Designing an antibody Fv against a DUF1830 protein

A helical tyrosine, touched by both antibody chains, marks this site on a cyanobacterial DUF1830 domain-containing protein. All structures and binding effects here come from prediction rather than measurement.

Target: MLCCYVNGTSKMLMARIANIPDWRFERVIFPEERLLFEAPPHAKLEIHRNTEMGTILSDSIPCRYLRVSKISDSNRVVLSSKIA

Starting design and first lead: VH: EVQLVESGGGLVQPGGSLRLSCAASGLTFSSYLERWVRQAPGKGLEWVSLITLLETISYADSVKGRFIISRHNSKNILYLQMNSLRAEDTAVYFCARHDFHDDSEVWGQGTAVTVSA VL: DIQLTQSPSFLSASVGDRVTITCRASQGIDDDLAWYQQKPGRAPKLLIYADSNLASGVPSRFSGSGSGTVFTLTISSLQPEDFATYYCQQEYVFPPTFGQGTKLEIK

Folding the sequences together gives this model.
């Protein structure tokens, strides 16, 4: 399924899926960046944040709650441009 | 800590409309899910609708096309616009927030909606 | 839709008792089951998430176990404040659904 996550913070984040066997996904997300990604059913997206003491887990979000709705007028390009 | 307070419930005739509000107090920097859950008198819990921080929206089939969830981000208020109300919509409506940082949940006290001729 | 069936629907017990409530799903839901406590006139309170994880501020006498289709909530030693209605809830497959509830009353 196609999913989206937006880094609404001023810091770099690292996104990771680690709960699905044989599915490796890790990405750095810059401030204000929108991350579009494929995820299998029941995947969880981990959001990690850097601190002085190292990387900590900030959020763990079931990817079904990040599913991109079908094309909306305001964000139609999001799905079409990624397919190209 | 976040606290949620619902308002806008009341008595309405079938076919009428109400808008429920859920005011959130407190700040959060984590990702969260907001939802409406209802409970008819003497009955169990029923999920109604949800909205994520990314504004992904979903509805129960029983309310789809009649109810509209929305959020005013700067006021930190969640809304449920209820149109074409039916007797079976009679319930206490709760708003709830699930915080994905620590999987904690906060619920409001509920607001009662009665749909009766 | 996934149906959740709780057993028993009603349970009478004494302070200090150990009780177990079962939730059966109509299909597999891995470990995506939550347990809620609700007292009359109050909002539900999350007790257990993802099958066995204790929510913040919940006493350690509450525990969850199970996987797939059969899940249990256990209270190891009932306290006076534990008399309530308990619901299981799944979020594995949309729409989210609740069990019908288990009312736990004082004997």
């Amino acid at each position: 399924m196609l999913c989206c996550y937006v880094n609404g913070t001023s810091k770099m984040l690292m996104a990771r899926i680690a709960n699905i066997p044989d599915w490796r996904f890790e990405r750095v997300i810059f401030p204000e960046e929108r991350l579009l990604f494929e995820a299998p059913p029941h995947a969880k997206l981990e959001i990690h944040r850097n601190t002085e003491m190292g990387t900590i887990l900030s959020d763990s979000i079931p990817c079904r709650y990040l599913r991109v709705s079908k094309i909306s007028d305001s964000n139609r390009v999001v799905l079409s441009s990624k397919i190209a | 800590e976040v606290q949620l307070v619902e308002s806008g419930g009341g008595l309405v005739q079938p076919g009428g409309s109400l808008r429920l509000s859920c005011a959130a107090s407190g700040l959060t920097f984590s990702s969260y899910l907001e939802r409406w859950v209802r409970q008819a008198p003497g009955k169990g819990l029923e999920w109604v609708s949800l909205i994520t921080l990314l504004e992904t929206i979903s509805y129960a089939d029983s309310v789809k096309g009649r109810f509209i969830i929305s959020r005013h981000n700067s006021k930190n208020i969640l809304y449920l616009q209820m149109n074409s109300l039916r007797a079976e919509d009679t319930a206490v409506y709760f708003c709830a927030r699930h915080d994905f940082h620590d999987d904690s949940e906060v619920w409001g006290q509920g607001t009662a909606v009665t749909v009766s001729a | 839709d996934i149906q959740l069936t709780q057993s028993p629907s009603f349970l009478s017990a004494s302070v200090g008792d150990r009780v177990t409530i079962t939730c059966r799903a109509s299909q597999g839901i891995d470990d995506d089951l939550a347990w809620y406590q609700q007292k009359p006139g109050r909002a539900p309170k999350l007790l257990i998430y993802a099958d066995s994880n204790l929510a913040s501020g919940v006493p350690s006498r509450f525990s969850g176990s199970g996987s797939g289709t059969v899940f249990t909530l256990t209270i190891s030693s009932l306290q006076p404040e534990d008399f309530a209605t308990y619901y299981c809830q799944q979020e594995y497959v949309f729409p989210p659904t609740f069990g019908q509830g288990t009312k736990l009353e004082i004997k």

H: and L: mark the binder's heavy and light chains, each numbered sequentially. Unprefixed residues belong to the target.

1. Problem: Asparagine goes in place of H:Leu54, which packs against Tyr5, Val6 and Leu66 from CDR-H2. Is this predicted to strengthen or weaken binding? Solution: To strengthen it, making this the current lead. The binder shifts and the amide hydrogen-bonds to the Cys4 backbone, suggesting that this spot rewards a polar partner.

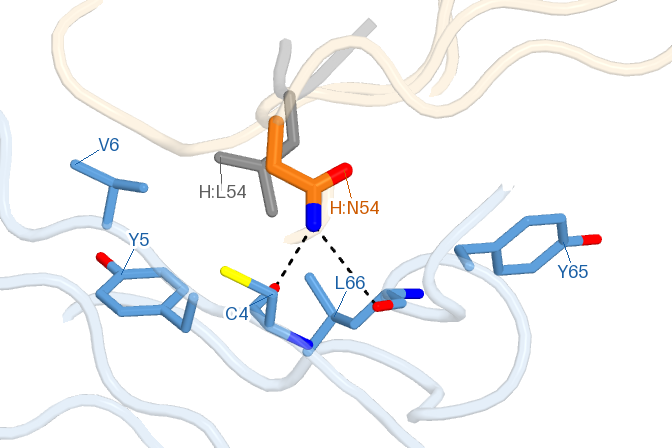
Asparagine (orange) in place of H:Leu54 (gray), with target residues Cys4, Tyr5, Val6 and Leu66 in blue. Dashes in these pictures mark polar contacts in a single prediction; the text goes by what most predictions agree on, which may be fewer bonds.

2. Problem: Indicate whether lysine in place of H:Leu53, with serine in place of L:Asp32, raises, lowers or preserves predicted binding. The leucine contacts Ile61 and Leu66; the aspartate salt-bridges Arg64. Solution: It lowers it sharply, leaving no reliable pose. A charge on a hydrophobic patch or the missing salt bridge could be responsible.

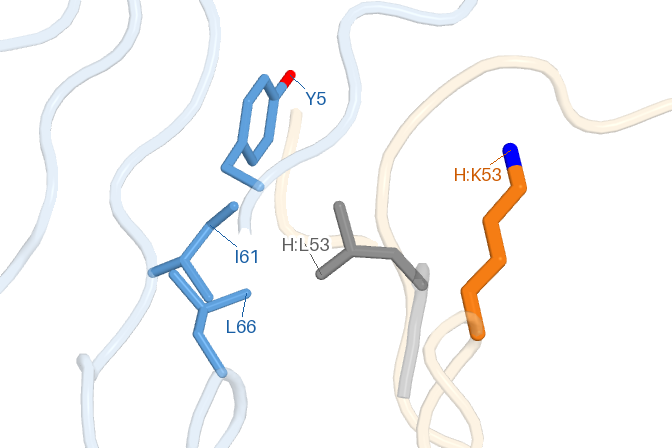
Lysine in place of H:Leu53, near Ile61 and Leu66.

3. Problem: Leucine goes in place of both H:Asn54 and H:His101, which hydrogen-bond to the Cys4 and Ser58 backbones, respectively. Would binding differ from the current lead's? Solution: Essentially no, by prediction, so the lead stays. H:Leu54 meets Leu66, and H:Leu101 lies along Leu57, Ser58 and Asp59. New packing may offset the lost hydrogen bonds.

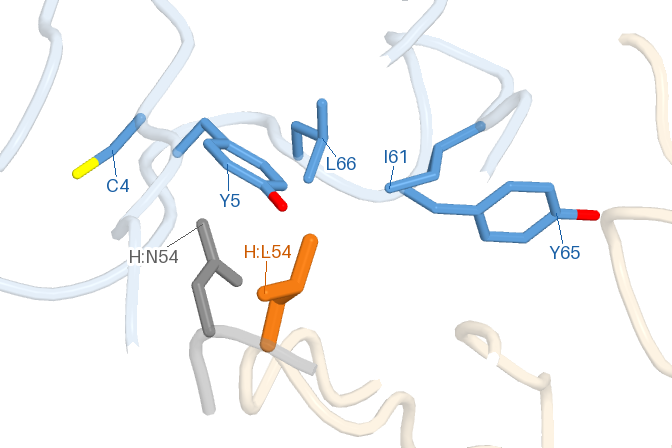
Leucine in place of H:Asn54, near Cys4 and Leu66.

4. Problem: In CDR-L3, L:Glu91 hydrogen-bonds to Arg64 and Tyr65 and packs on the latter. With aspartate in its place, is the design a stronger or weaker binder? Solution: Neither; it is predicted about on par and is not kept. The shorter acid retains both hydrogen bonds and trades the packing for an Arg64 salt bridge, apparently an even exchange.

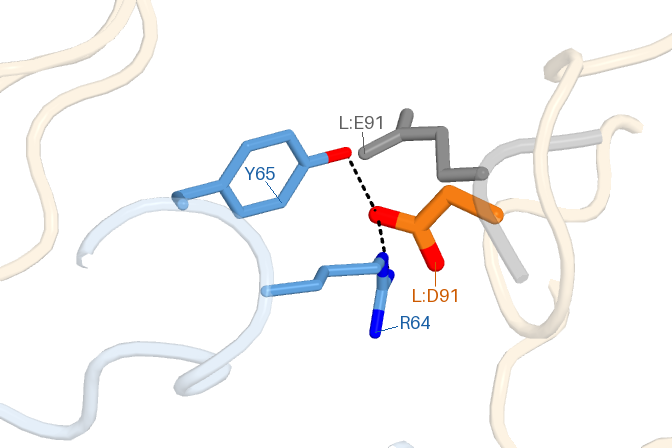
Aspartate in place of L:Glu91, beside Arg64 and Tyr65.

5. Problem: Valine in place of H:Leu53, which rests on Ile61 and Leu66, leaves binding about equal. True or false? Solution: False; predicted binding improves, and this becomes the current lead. Valine keeps both contacts, and its smaller size may let the binder settle: H:Asn54 now reaches Leu66, and L:Asp30 hydrogen-bonds to His42.

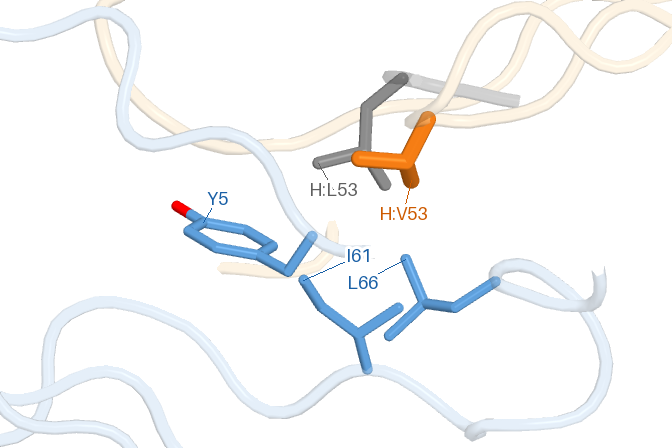
Valine in place of H:Leu53, beside Ile61 and Leu66.

6. Problem: Serine goes in place of H:Thr56, which hydrogen-bonds to the Arg67 backbone, and tryptophan in place of H:Phe100. This CDR-H3 phenylalanine packs against Ile61, Pro62 and Tyr65 and pairs backbones with Ser60. Is binding predicted to strengthen or weaken? Solution: To weaken greatly, with no dependable pose. Tryptophan may be too bulky, though serine could share the blame.

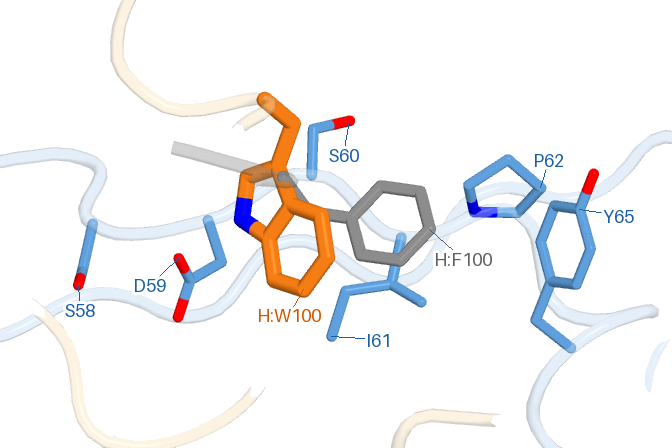
Tryptophan in place of H:Phe100, overlaid on the lead's pose near Ile61, Pro62 and Tyr65.

7. Problem: Glycine goes in place of H:Glu55, which lacks steady contacts, and tyrosine in place of H:Phe100, on Ile61, Pro62 and Tyr65. Does this raise, lower or preserve predicted binding? Solution: It lowers it. In a different pose, tyrosine keeps that packing and hydrogen-bonds to Asp59 but loses the Ser60 bond, while glycine grazes Val78 to Ser80. The added hydroxyl or a looser loop may unsettle the fit.

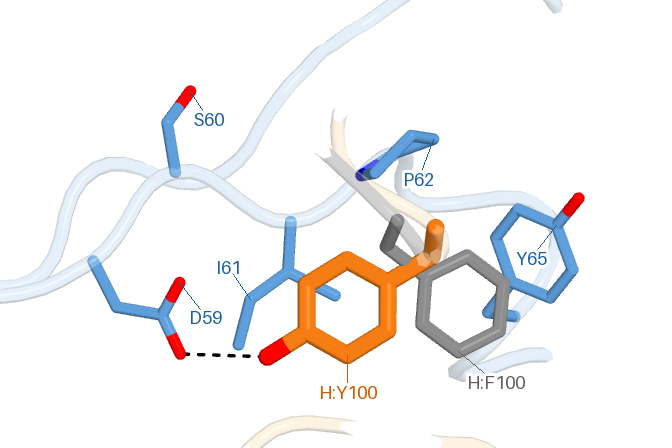
Tyrosine in place of H:Phe100, near Asp59, Ile61 and Tyr65, with the old binder overlaid on the new pose.

8. Problem: Would leucine in place of H:Ile57, which has no stable contact, and lysine in place of H:Phe100, on Ile61, Pro62 and Tyr65, change binding? Solution: Yes, it is predicted to be far weaker, and no trustworthy pose emerges. A flexible cation probably substitutes poorly for a ring on this nonpolar surface.

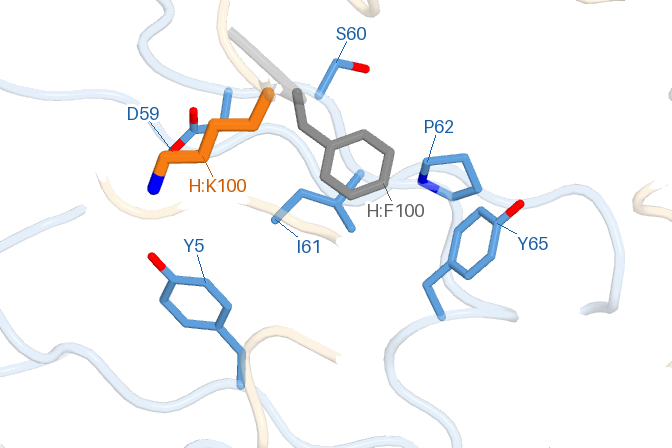
Lysine in place of H:Phe100, overlaid on the lead's pose near Ile61, Pro62 and Tyr65.

9. Problem: In CDR-H1, H:Ser31 hydrogen-bonds to Asp59 and touches Ile61; L:Tyr92 leans on His42. With asparagine and isoleucine in their respective places, is the binder stronger or weaker? Solution: Stronger, by prediction, and both edits enter the current lead. Asparagine bonds to Tyr5 as well as Asp59, and isoleucine still meets His42. The amide's longer reach may help, but neither edit is tested alone.

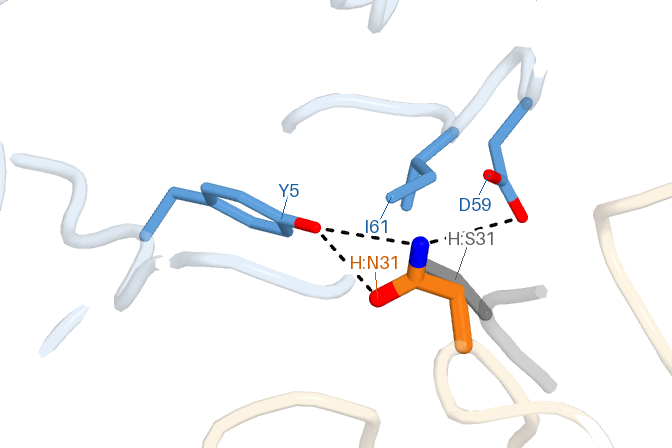
Asparagine in place of H:Ser31, among Tyr5, Asp59 and Ile61.

10. Problem: H:Leu33 and H:Thr52 both contact Tyr65, the threonine also bonding to its backbone. Isoleucine and methionine in their respective places leave binding about equal. True or false? Solution: False; predicted binding improves, and both join the current lead. Each packs on Tyr65, and methionine extends to Arg67. Better seating may explain it: H:Val53 now pairs backbones with Tyr65, H:Asn54 bonds to the Arg67 backbone, and L:Phe94 meets Arg67.

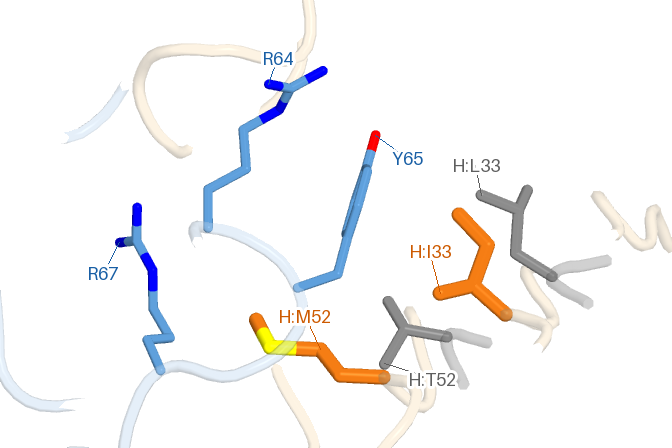
Methionine in place of H:Thr52 and isoleucine in place of H:Leu33, near Tyr65 and Arg67.

11. Problem: Leucine goes in place of H:Ser58, which makes no lasting contact, and glycine in place of H:Phe100, on Ile61, Pro62 and Tyr65. Is binding predicted to strengthen or weaken? Solution: To weaken severely. Leucine only brushes Arg76, glycine holds nothing, and H:Asn31 loses Tyr5. Removing the ring probably strips away an anchor.

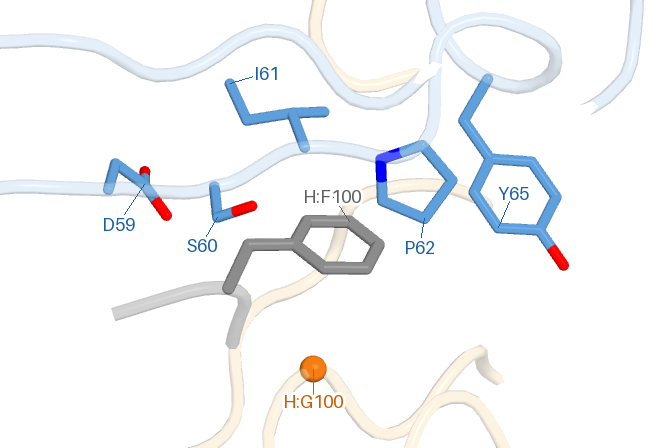
Glycine in place of H:Phe100, near Ile61, Pro62 and Tyr65.

12. Problem: Indicate whether proline in place of both H:Glu55, which skims Ser80, and H:Ser58, without steady contacts, raises, lowers or preserves predicted binding. Solution: It lowers it. Neither proline engages the target, and H:Asn54 and H:Thr56 lose their bonds to Cys4 and Arg67, respectively. The rigid rings may distort CDR-H2.

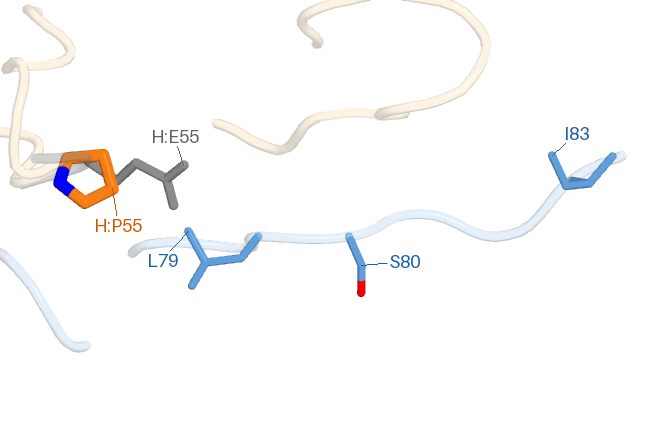
Proline in place of H:Glu55, near Leu79 and Ser80.

13. Problem: H:Asn54 now hydrogen-bonds to the backbones of Cys4, Leu66 and Arg67. Would leucine in its place change binding? Solution: Yes, it is predicted to be weaker. Leucine packs against Cys4 and Val6 but cannot supply those bonds, and H:Val53 slips off Ile61. This single edit supports the amide's value and suggests that H:Leu101 may compensate in design 3.

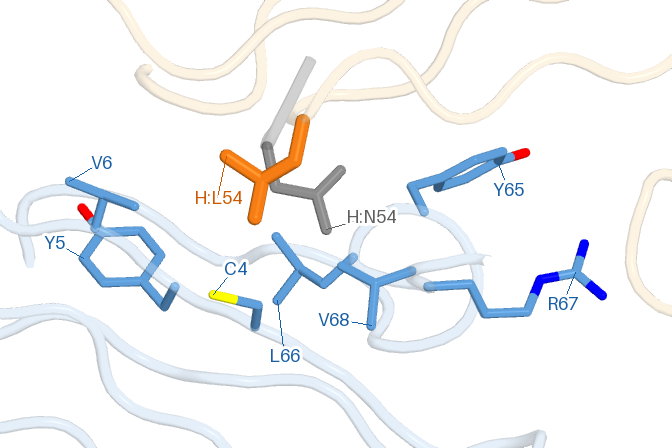
Leucine in place of H:Asn54, near Cys4, Val6, Leu66 and Arg67.

14. Problem: Aspartate goes in place of H:Asn54, bonded to the Cys4, Leu66 and Arg67 backbones, and asparagine in place of L:Phe94, which lies against Arg67. Is the binder stronger or weaker? Solution: Much weaker, by prediction. Neither new residue holds a contact, and neighboring CDR-H2 contacts lapse. Aspartate cannot donate hydrogen bonds to backbone carbonyls, which may compound the loss of the ring.

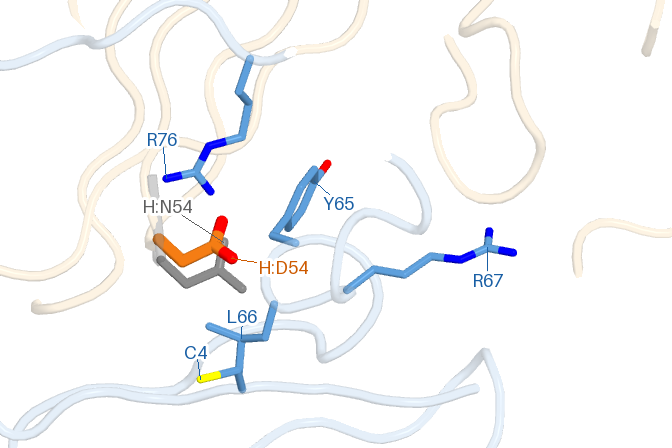
Aspartate in place of H:Asn54, near Cys4, Leu66 and Arg67.

15. Problem: Phenylalanine in place of H:Ile33, on Tyr65, and threonine in place of L:Ile29, which grazes His42, leave binding about equal. True or false? Solution: False; predicted binding is far worse. Phenylalanine still meets Tyr65, but H:Leu50 loses it, and threonine makes no steady contact. The larger ring may crowd the interface, since H:Thr56 and H:His101 also lose hydrogen bonds.

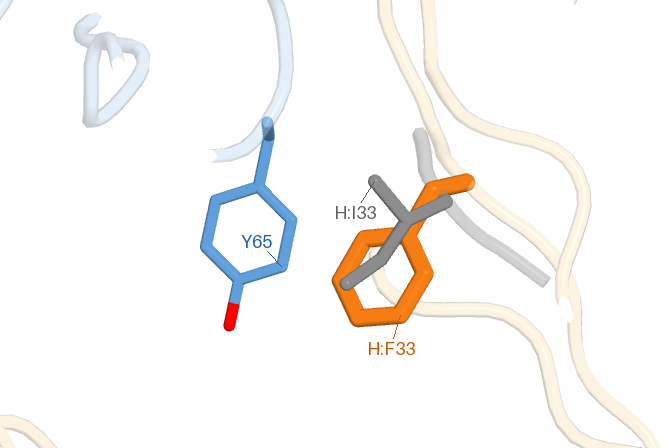
Phenylalanine in place of H:Ile33, beside Tyr65.

16. Problem: Isoleucine goes in place of H:Phe100, on Ile61, Pro62 and Tyr65, and histidine in place of L:Asp30, in faint contact with His42. Is binding predicted to strengthen or weaken? Solution: To weaken markedly. The binder sits differently, with histidine on Pro41 and isoleucine missing Pro62 and the Ser60 bond. Hydrophobicity without a flat ring may not suffice.

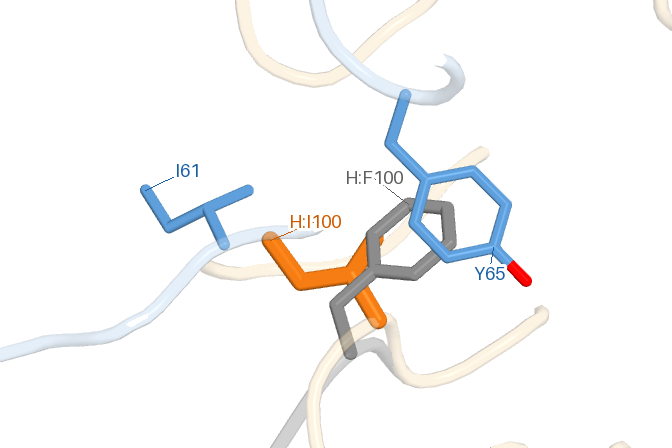
Isoleucine in place of H:Phe100, near Ile61 and Tyr65, with the old binder overlaid on the new pose.

17. Problem: Glycine goes in place of H:Asn31, bonded to Tyr5 and Asp59, and threonine in place of H:Val53, on Ile61 and Leu66. Does this raise, lower or preserve predicted binding? Solution: It lowers it steeply. Glycine keeps only a backbone bond to Asp59, threonine disengages, and CDR-H2 lets go of Arg67. Both the missing amide and a hydroxyl facing nonpolar residues could contribute.

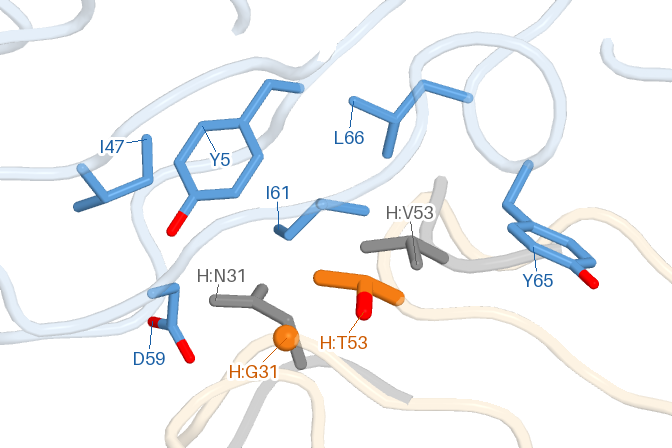
Glycine in place of H:Asn31 and threonine in place of H:Val53, near Tyr5, Asp59, Ile61 and Leu66.

18. Problem: Would asparagine in place of L:Asp30, which only brushes His42 from CDR-L1, change binding? Solution: Essentially no, by prediction, so the lead stays. Asparagine packs on His42 and hydrogen-bonds to it; these contacts do not explain the lack of gain.

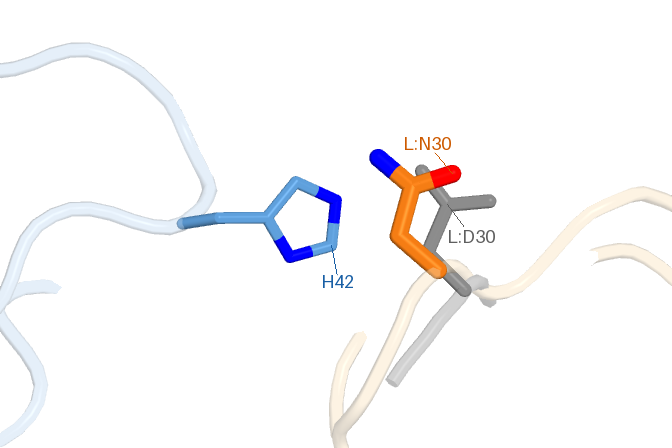
Asparagine in place of L:Asp30, beside His42.

Design 10 is the best overall, with a confidently modelled interface and far better predicted binding than the start. It carries H:Asn31, H:Ile33, H:Met52, H:Val53, H:Asn54 and L:Ile92.

Final design: VH: EVQLVESGGGLVQPGGSLRLSCAASGLTFSNYIERWVRQAPGKGLEWVSLIMVNETISYADSVKGRFIISRHNSKNILYLQMNSLRAEDTAVYFCARHDFHDDSEVWGQGTAVTVSA VL: DIQLTQSPSFLSASVGDRVTITCRASQGIDDDLAWYQQKPGRAPKLLIYADSNLASGVPSRFSGSGSGTVFTLTISSLQPEDFATYYCQQEIVFPPTFGQGTKLEIK

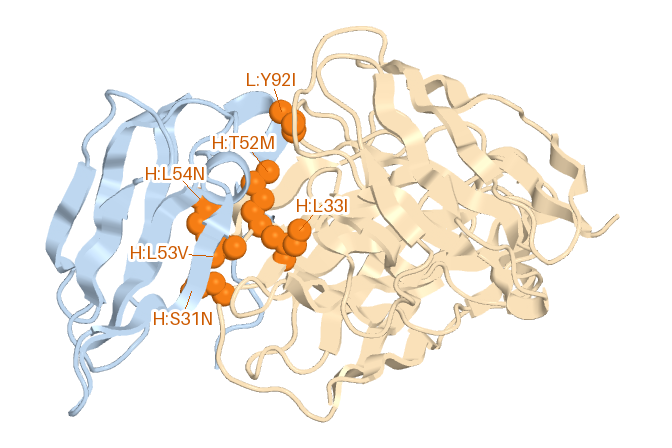
The final complex, with the target pale blue, the binder pale orange and changed side chains as orange spheres.

The predictions favor nonpolar cover for Ile61, Pro62, Tyr65 and Leu66, supplied by H:Ile33, H:Leu50, H:Met52, a compact H:Val53 and H:Phe100. Every replacement of that phenylalanine fares worse, though always alongside another edit. Around this core, they favor neutral amides: H:Asn54 for the Cys4, Leu66 and Arg67 backbones and, less certainly, H:Asn31 for Tyr5 and Asp59. Arg64 pairs with the acid of L:Asp32, either acid serves at L:91, and L:Phe94 covers Arg67.

Paired edits tentatively argue against charged or polar side chains at H:53, a ring at H:33, an acid at H:54 and prolines in CDR-H2. Even positions with little target contact deserve care, because they may hold the binding loops in shape.